Researcher: The surface this antibody Fv covers spans a helix, neighbouring strands and loops on the acetolactate synthase small subunit from Vulcanisaeta. Numbering is sequential along each chain.

The target is: MSYSNFSIEFTIINDVNPLDAVVRAMNVLRRGKVTIRHITVDMSDSAIRVSVKASGEEDEVRWICNKLDKLYDIVNVKYMPEEVQPNKVVIRNG

The starting heavy and light chains are: VH: EVQLVQSGAEVKKPGSSVKVSCKASGGTFRIYRFSWVRQAPGQGLEWMGVILPIDGEANYAQKFQGRVTITADESTSTAYMELSSLRSEDTAVYYCARKRKRSLISGLEYWGQGTLVTVSS VL: NFMLTQPHSVSESPGKTVTISCTRSSGSFDVSAAQWYQQRPGSAPTTVIYENNKRPSGVPDRFSGSIDSSSNSASLTISGLKTEDEADYYCQSSEFFSPNLVFGGGTKLTVL

The predicted pose of the binder on its target:
């Protein structure tokens, strides 16, 4: 299993109690066995966009994503490795 | 109760385009995924693509990439599928179908009645 | 990038039990569930099993679904077979965390 940096993104919709939905999603993140480095919650419209930067085992990130996906409030969940910014000339990365 | 009602049958010439509509009622439109699935005569179900209306972004089967456009209009609760550069092998019944749940692991639950598109000279 | 393989046809007598298989070429039904649809001639498909083994309201309990991780397969089982069960049956799944759907080729069930 690899320990590395991941970006997690998800969308929350709850027209009745939007802040409660955010809290439920944060509790999933809290229970995950990863280090949370950054969270952005954009509540500027009814589709709440959440972006998370986390460090940990990929299996733990997958667990988090599975739990988020099962929440009634969540309509979209994805994760990806954080991109390494290319600041060196490399013929091939890999 | 969720119902999907599609536009009526169409007869098209090769090289033209068709746009099929799928009006949803009885549920929340913008947060559920809608797929388009076609079935040629005597053939199986063939997935064409999907849209999540709140995002406005669609995903397409590679076979149809470049020929199909799937859109959604939240104000009318209507999904659309447009297929261009029609060929005789595009003759099929075209179905829209909505996911049972918001979750990606769920299946399709609500199906439209189907729209027959016939492509002939 | 995976395929779902179903037998082309199966047949069985009324009152008996039939099982329709669906083999996945790669990935797992453990993380991307199997769905099963019934389609009678001239009609839209209807869901008989979702999320491997769950039945929608109104589907008789003689319809059941299962998966077998060792063979990477899903099964639709219909017990107490009735003549109205004669239809085409499709399995469907997707890749992990993908909105894209994949259908099996379909199985024609004949009730003799």
């Amino acid at each position: 299993m690899s320990y590395s940096n991941f970006s997690i993104e998800f969308t929350i919709i709850n027209d009745v109690n939007p802040l409660d939905a955010v809290v439920r999603a944060m509790n999933v993140l809290r229970r995950g066995k990863v280090t949370i480095r950054h969270i952005t919650v954009d509540m500027s419209d009814s589709a709440i966009r959440v972006s998370v930067k986390a460090s940990g085992e990929e299996d733990e990130v997958r667990w988090i994503c599975n739990k988020l996906d099962k929440l009634y409030d969540i309509v979209n969940v994805k994760y990806m490795p954080e991109e390494v910014q290319p600041n060196k000339v490399v013929i091939r990365n890999g | 109760e969720v119902q999907l009602v599609q536009s009526g049958a169409e007869v098209k010439k090769p090289g033209s385009s068709v746009k099929v509509s799928c009006k949803a009622s009885g549920g929340t439109f913008r947060i559920y995924r809608f797929s388009w699935v076609r079935q040629a005569p005597g053939q199986g179900l063939e997935w064409m693509g999907v849209i999540l209306p709140i995002d406005g972004e669609a995903n397409y089967a590679q076979k149809f990439q470049g020929r199909v456009t799937i859109t959604a209009d939240e104000s009318t609760s209507t999904a659309y599928m447009e297929l261009s550069s029609l060929r005789s092998e595009d003759t099929a019944v075209y179905y829209c179908a909505r996911k049972r749940k918001r979750s990606l692991i769920s299946g399709l639950e609500y199906w439209g009645q189907g729209t027959l598109v016939t492509v002939s000279s | 990038n995976f395929m779902l393989t179903q037998p082309h046809s199966v047949s069985e007598s009324p009152g008996k039990t039939v099982t329709i298989s669906c083999t996945r070429s790669s990935g797992s039904f453990d993380v991307s569930a199997a769905q099963w649809y019934q389609q009678r001639p001239g009609s839209a498909p209807t869901t008989v099993i979702y999320e491997n083994n769950k039945r929608p309201s109104g589907v008789p309990d003689r319809f059941s679904g299962s998966i077998d991780s060792s063979s990477n397969s899903a099964s639709l089982t219909i017990s107490g077979l009735k003549t109205e069960d004669e239809a085409d049956y499709y399995c469907q799944s997707s890749e992990f965390f993908s909105p894209n759907l994949v259908f099996g080729g379909g199985t024609k069930l004949t009730v003799l």

Modeller: Every structure and change in binding here is computed, with nothing measured.

Researcher: What comes of swapping heavy arginine 102 to methionine and light phenylalanine 96 to aspartate?

Modeller: The starting design has no reliable pose, so its contacts are unknown. The pair is predicted to weaken binding. The mutant cannot be placed either, and neither swap can be blamed alone.

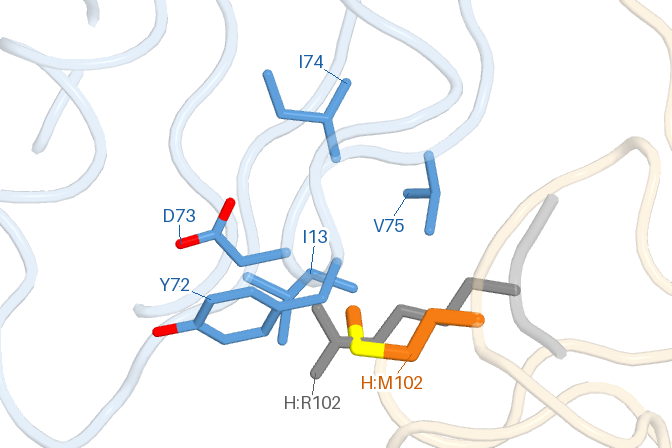
Heavy arginine 102 to methionine, old side chain gray and new orange, with target residues including Tyr72 and Val75 in blue. Throughout, dashed lines are the polar contacts of just the one model drawn; the text goes by what most predictions agree on, which may be fewer bonds.

Researcher: And heavy arginine 30 to lysine with heavy serine 103 to methionine?

Modeller: A predicted loss. One swap keeps a charge and the other adds bulk, but no dependable contacts explain the result.

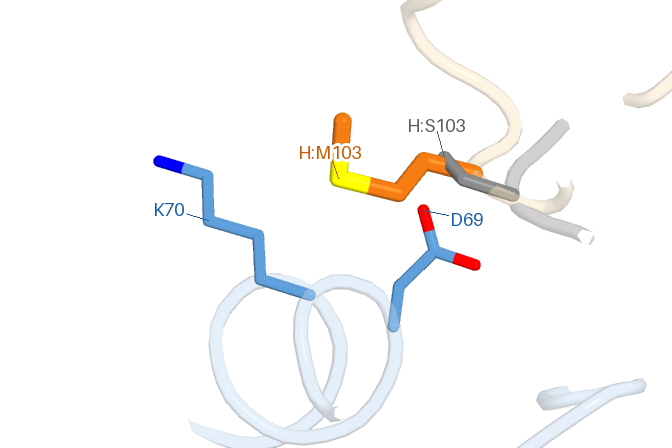
Heavy serine 103 to methionine, with target Asp69 and Lys70.

Researcher: Heavy serine 103 to lysine, alone?

Modeller: The predicted effect is negative. A long, charged side chain may fit poorly, though the pose remains uncertain.

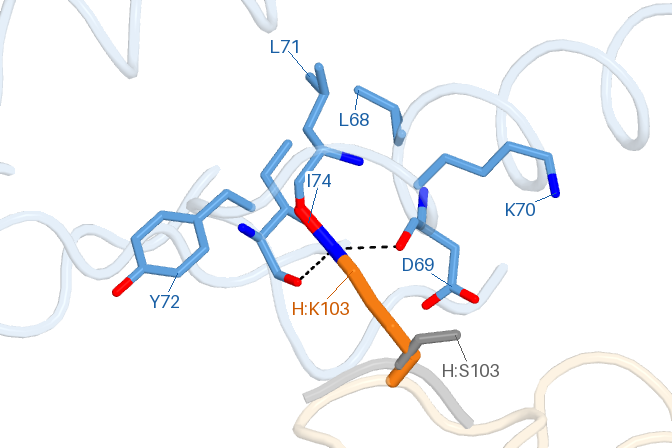
Heavy serine 103 to lysine, with target Asp69, Lys70 and Tyr72.

Researcher: Heavy arginine 102 to valine, in the same loop, CDR-H3?

Modeller: Binding is predicted to weaken. Valine gives up reach and polarity, but I cannot tie either to a contact.

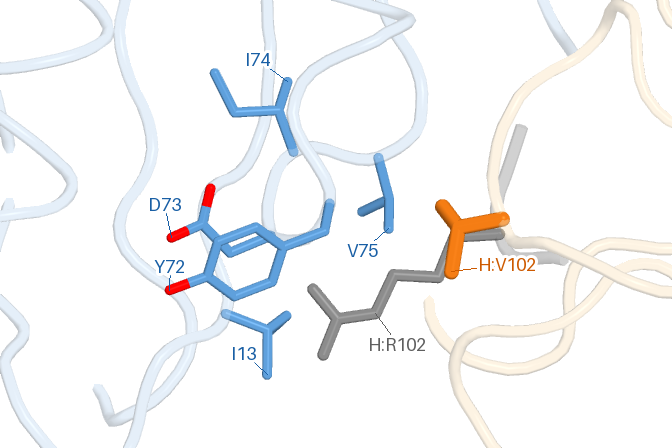
Heavy arginine 102 to valine, with target Ile13, Tyr72 and Val75.

Researcher: What about heavy arginine 102 to tyrosine?

Modeller: The aromatic ring brings a predicted loss, with no trustworthy structure to explain it.

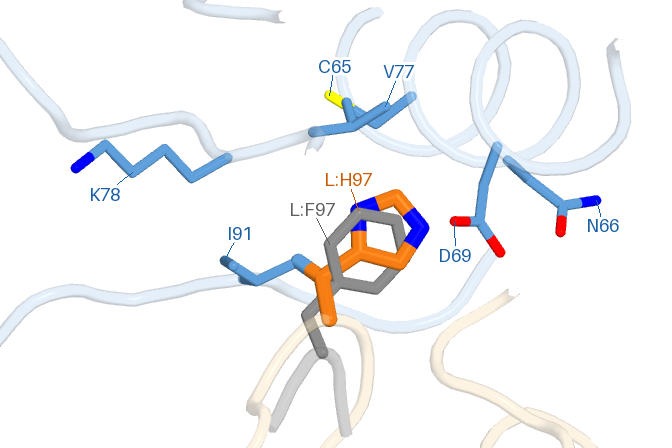
Light phenylalanine 97 to histidine, with target Cys65, Asp69 and Val77.

Researcher: Before that tyrosine mutant comes light phenylalanine 97 to histidine, in CDR-L3. How do the two compare with the start?

Modeller: Histidine is predicted to weaken binding, perhaps because its ring is more polar, though its placement is unresolved. The tyrosine mutant that follows is likewise a predicted loss, so neither is kept.

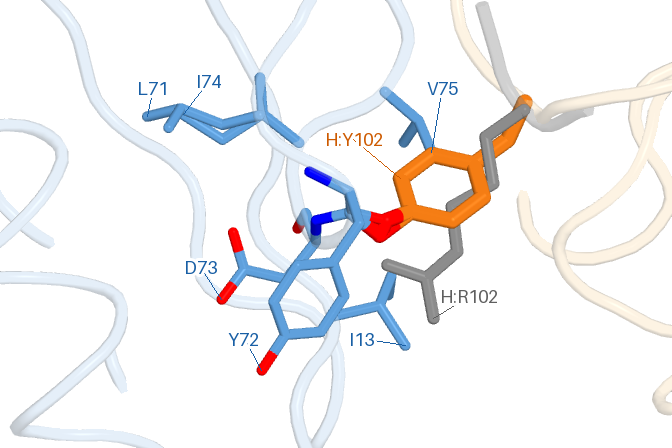
Heavy arginine 102 to tyrosine, with target Ile13, Tyr72 and Val75.

Researcher: Heavy isoleucine 54 to glutamate, in CDR-H2?

Modeller: The predicted effect is negative, leaving the start as the incumbent. Charge may be unwelcome here, but no firm pose confirms that.

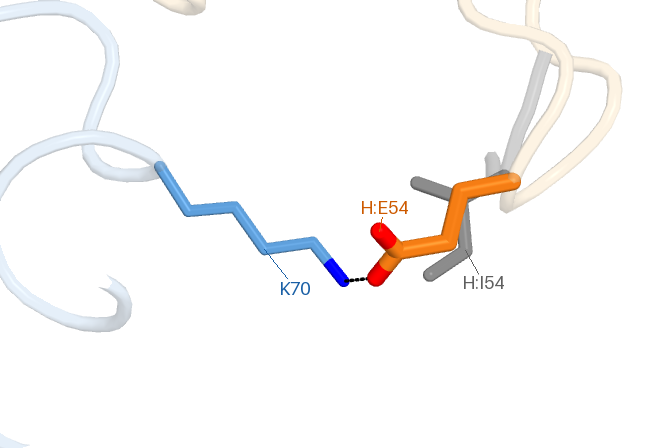
Heavy isoleucine 54 to glutamate, with target Lys70 and the old binder overlaid on the new pose.

Researcher: Light valine 31 to aspartate, in CDR-L1?

Modeller: A predicted gain, and this mutant becomes the incumbent. The complex can now be placed, yet light Asp31 holds no consistent target contact, so the contacts do not explain the gain.

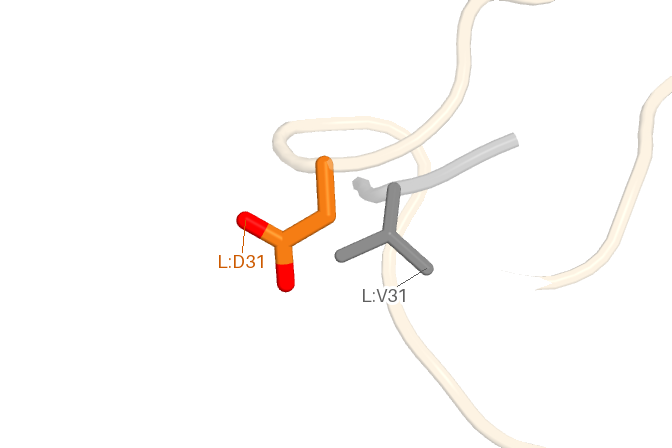
Light valine 31 to aspartate, with no target residue near enough to draw.

Researcher: On that background, what does heavy serine 103 to lysine do?

Modeller: The serine rests against target Asp69, on the helix. The swap is predicted to weaken binding greatly, and the pose becomes uncertain again. Although lysine complements aspartate in charge, there is probably too little room for it.

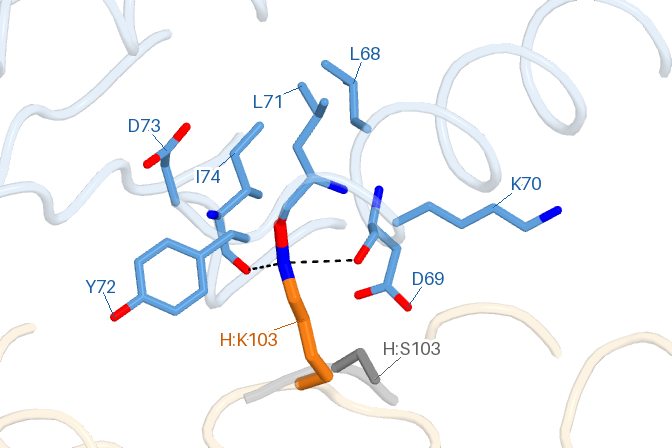
Heavy serine 103 to lysine, with target Asp69, Tyr72 and Asp73.

Researcher: Heavy isoleucine 54 to leucine together with heavy leucine 104 to valine?

Modeller: Heavy Ile54 only grazes target Thr11, Ile13, Ala47, Arg49 and Val75. Heavy Leu104 lies against target Asp69 and hydrogen-bonds to it through the backbone. The pair gives a large predicted gain, and both swaps carry forward.

Heavy Leu54 settles onto target Thr11 and Ile13, heavy Val104 brushes target Val77, and heavy Ser103 now hydrogen-bonds to target Asp69. In exchange, heavy Ile31 leaves target Val75, and heavy Arg102 loses hydrogen bonds to the backbone of target Ile13 and Asp73. Like charges also approach: heavy Arg33 nears target Lys78, and heavy Glu57 nears target Glu9. Leucine's shape may suit its patch better, but the two swaps' contributions cannot be separated.

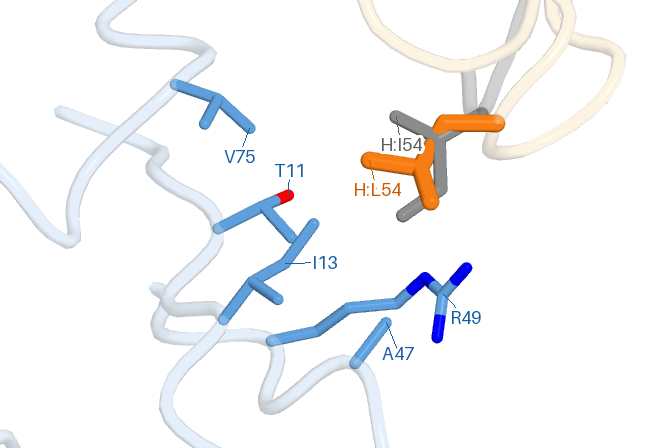
Heavy isoleucine 54 to leucine, with target Thr11, Ile13 and Ala47.

Researcher: Light phenylalanine 96 to leucine?

Modeller: This CDR-L3 ring lies across target Arg62 and Cys65 on the helix and Tyr79 on a strand. The predicted effect is strongly negative. Leucine only skims target Arg62 and Asn66, and light Asp31 loses its packing against that arginine. The heavy chain gains contacts with target Ser46 and Val75 and escapes both like-charge pairings, but apparently these cannot replace a broad ring bridging helix and strand.

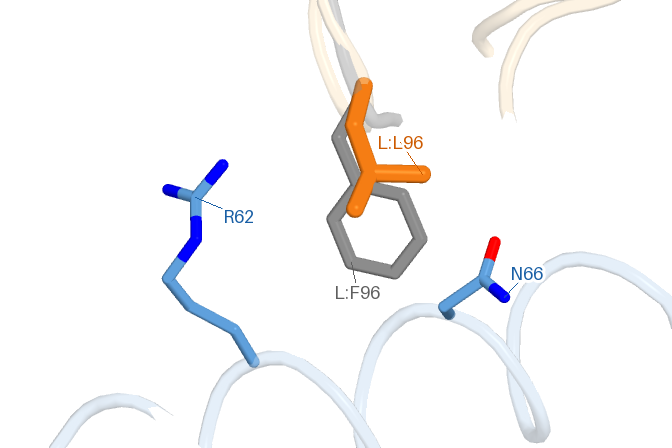
Light phenylalanine 96 to leucine, with target Arg62 and Asn66 and the old binder overlaid on the new pose.

Researcher: Heavy arginine 33 to leucine, in CDR-H1?

Modeller: The arginine hydrogen-bonds to target Asn76 but sits near the positive target Lys78. The swap is predicted to strengthen binding and joins the incumbent. Leucine makes only glancing contact with target Asn76. Heavy Ile31 now meets target Ile13, and heavy Asp55 packs against and hydrogen-bonds to target Thr11, while light Asp31 stops packing against target Arg62. Relief of charge repulsion plausibly outweighs the lost hydrogen bond.

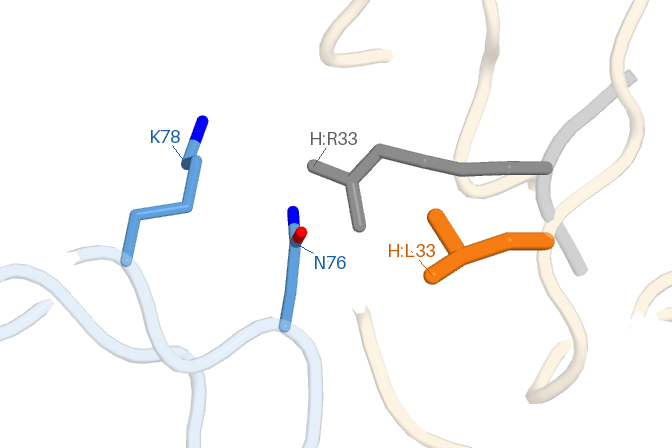
Heavy arginine 33 to leucine, with target Asn76 and Lys78.

Researcher: Light proline 99 to alanine?

Modeller: The proline leans on target Lys78. Predicted binding is essentially unchanged, so the incumbent stays. Alanine hardly reaches that lysine, but heavy Val104 now presses against it, which may compensate.

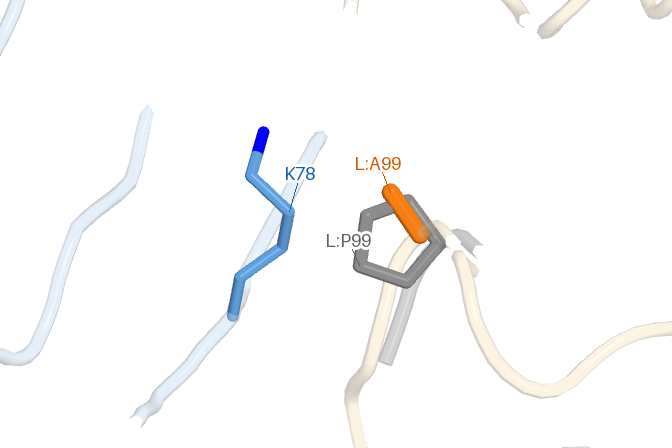
Light proline 99 to alanine, with target Lys78 and the old binder overlaid on the new pose.

Researcher: Heavy serine 103 to glutamine with heavy valine 104 to asparagine?

Modeller: The serine hydrogen-bonds to target Asp69, and the valine sits against target Asn76. The result is a large predicted loss. Glutamine touches target Asp69 without the hydrogen bond, asparagine bonds to it through the backbone, and heavy Arg30 gains a salt bridge with target Asp15. Crowding at heavy position 103 would fit the earlier mutants, though losing valine's packing may also matter.

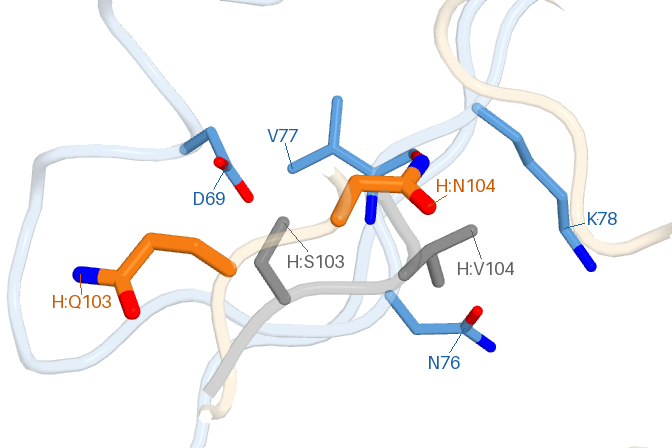
Heavy serine 103 to glutamine and valine 104 to asparagine, with target Asp69, Asn76, Val77 and Lys78.

Researcher: Heavy arginine 102 to methionine, by itself?

Modeller: The arginine hydrogen-bonds to the backbone of target Tyr72 and lies along target Val75. Binding is predicted to weaken sharply, and no reliable pose remains. Methionine has length but lacks a polar tip, which this loop's backbone may favor.

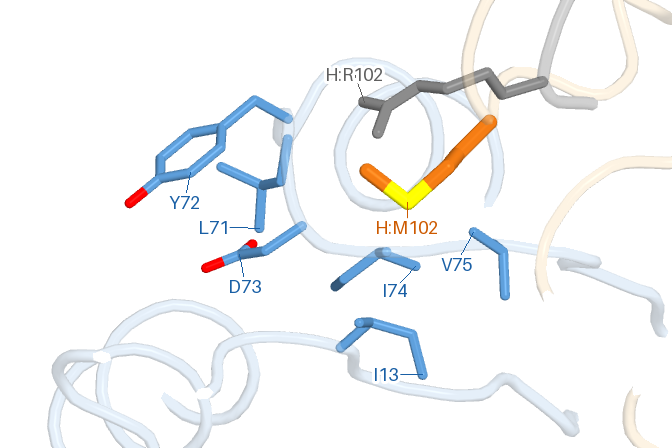
Heavy arginine 102 to methionine, with target Tyr72, Asp73 and Val75.

Researcher: And heavy arginine 102 to glutamine?

Modeller: From those same contacts, the predicted effect is neutral, and arginine stays. The pose shifts, with glutamine still against target Val75 and its backbone bonding to that of target Asn76. Heavy Asp55 trades packing against target Thr11 for a salt bridge with target Arg49, and light Asp31 again rests on target Arg62. Given methionine, valine and tyrosine, I infer that a flexible polar side chain matters more here than charge.

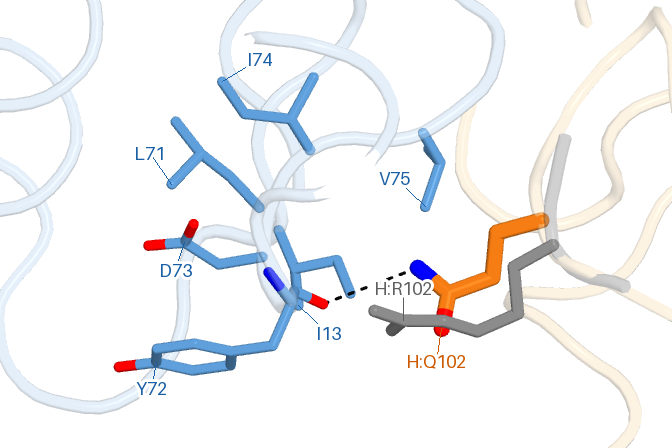
Heavy arginine 102 to glutamine, with target Tyr72, Asp73 and Val75.

Researcher: Which design ranks best overall?

Modeller: The one combining light valine 31 to aspartate with heavy arginine 33 to leucine, isoleucine 54 to leucine and leucine 104 to valine. It shows a large predicted gain over the start and a confidently modelled interface.

Its sequence is: VH: EVQLVQSGAEVKKPGSSVKVSCKASGGTFRIYLFSWVRQAPGQGLEWMGVILPLDGEANYAQKFQGRVTITADESTSTAYMELSSLRSEDTAVYYCARKRKRSVISGLEYWGQGTLVTVSS VL: NFMLTQPHSVSESPGKTVTISCTRSSGSFDDSAAQWYQQRPGSAPTTVIYENNKRPSGVPDRFSGSIDSSSNSASLTISGLKTEDEADYYCQSSEFFSPNLVFGGGTKLTVL

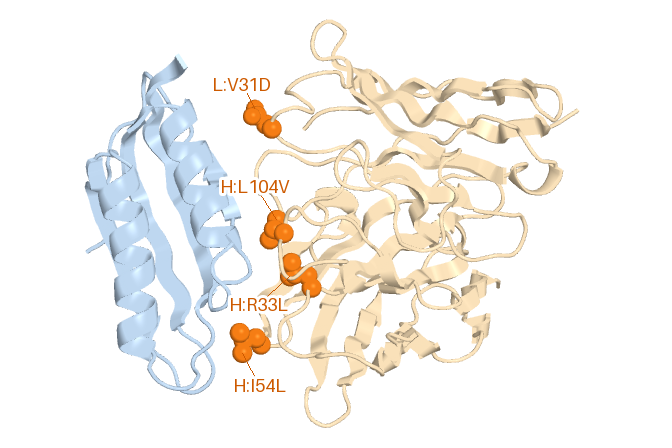
The final complex, target pale blue and binder pale orange, with side chains that differ from the start as orange spheres.

Researcher: So what does this target want from a binder?

Modeller: On the light chain, the predictions favor phenylalanines at 96 and 97, spanning the target's helix and the strand around Tyr79. They also favor light Asp31, which ends up salt-bridged to target Arg62 despite the nearby target Glu58. Light position 99 tolerates alanine.

On the heavy chain, they favor leucine at 54 against target Ile13 and Ala47, together with valine at 104 against target Asn76. Heavy position 102 suits arginine or glutamine beside target Val75, and 103 suits a small serine bonding to target Asp69. Target Lys78 is met by heavy Glu57 and Asn59, with an uncharged leucine preferred at heavy 33.

The predictions argue against a positive charge at heavy 33, glutamate at heavy 54, hydrophobic or aromatic residues at heavy 102, bulk at heavy 103, and smaller replacements for either light phenylalanine.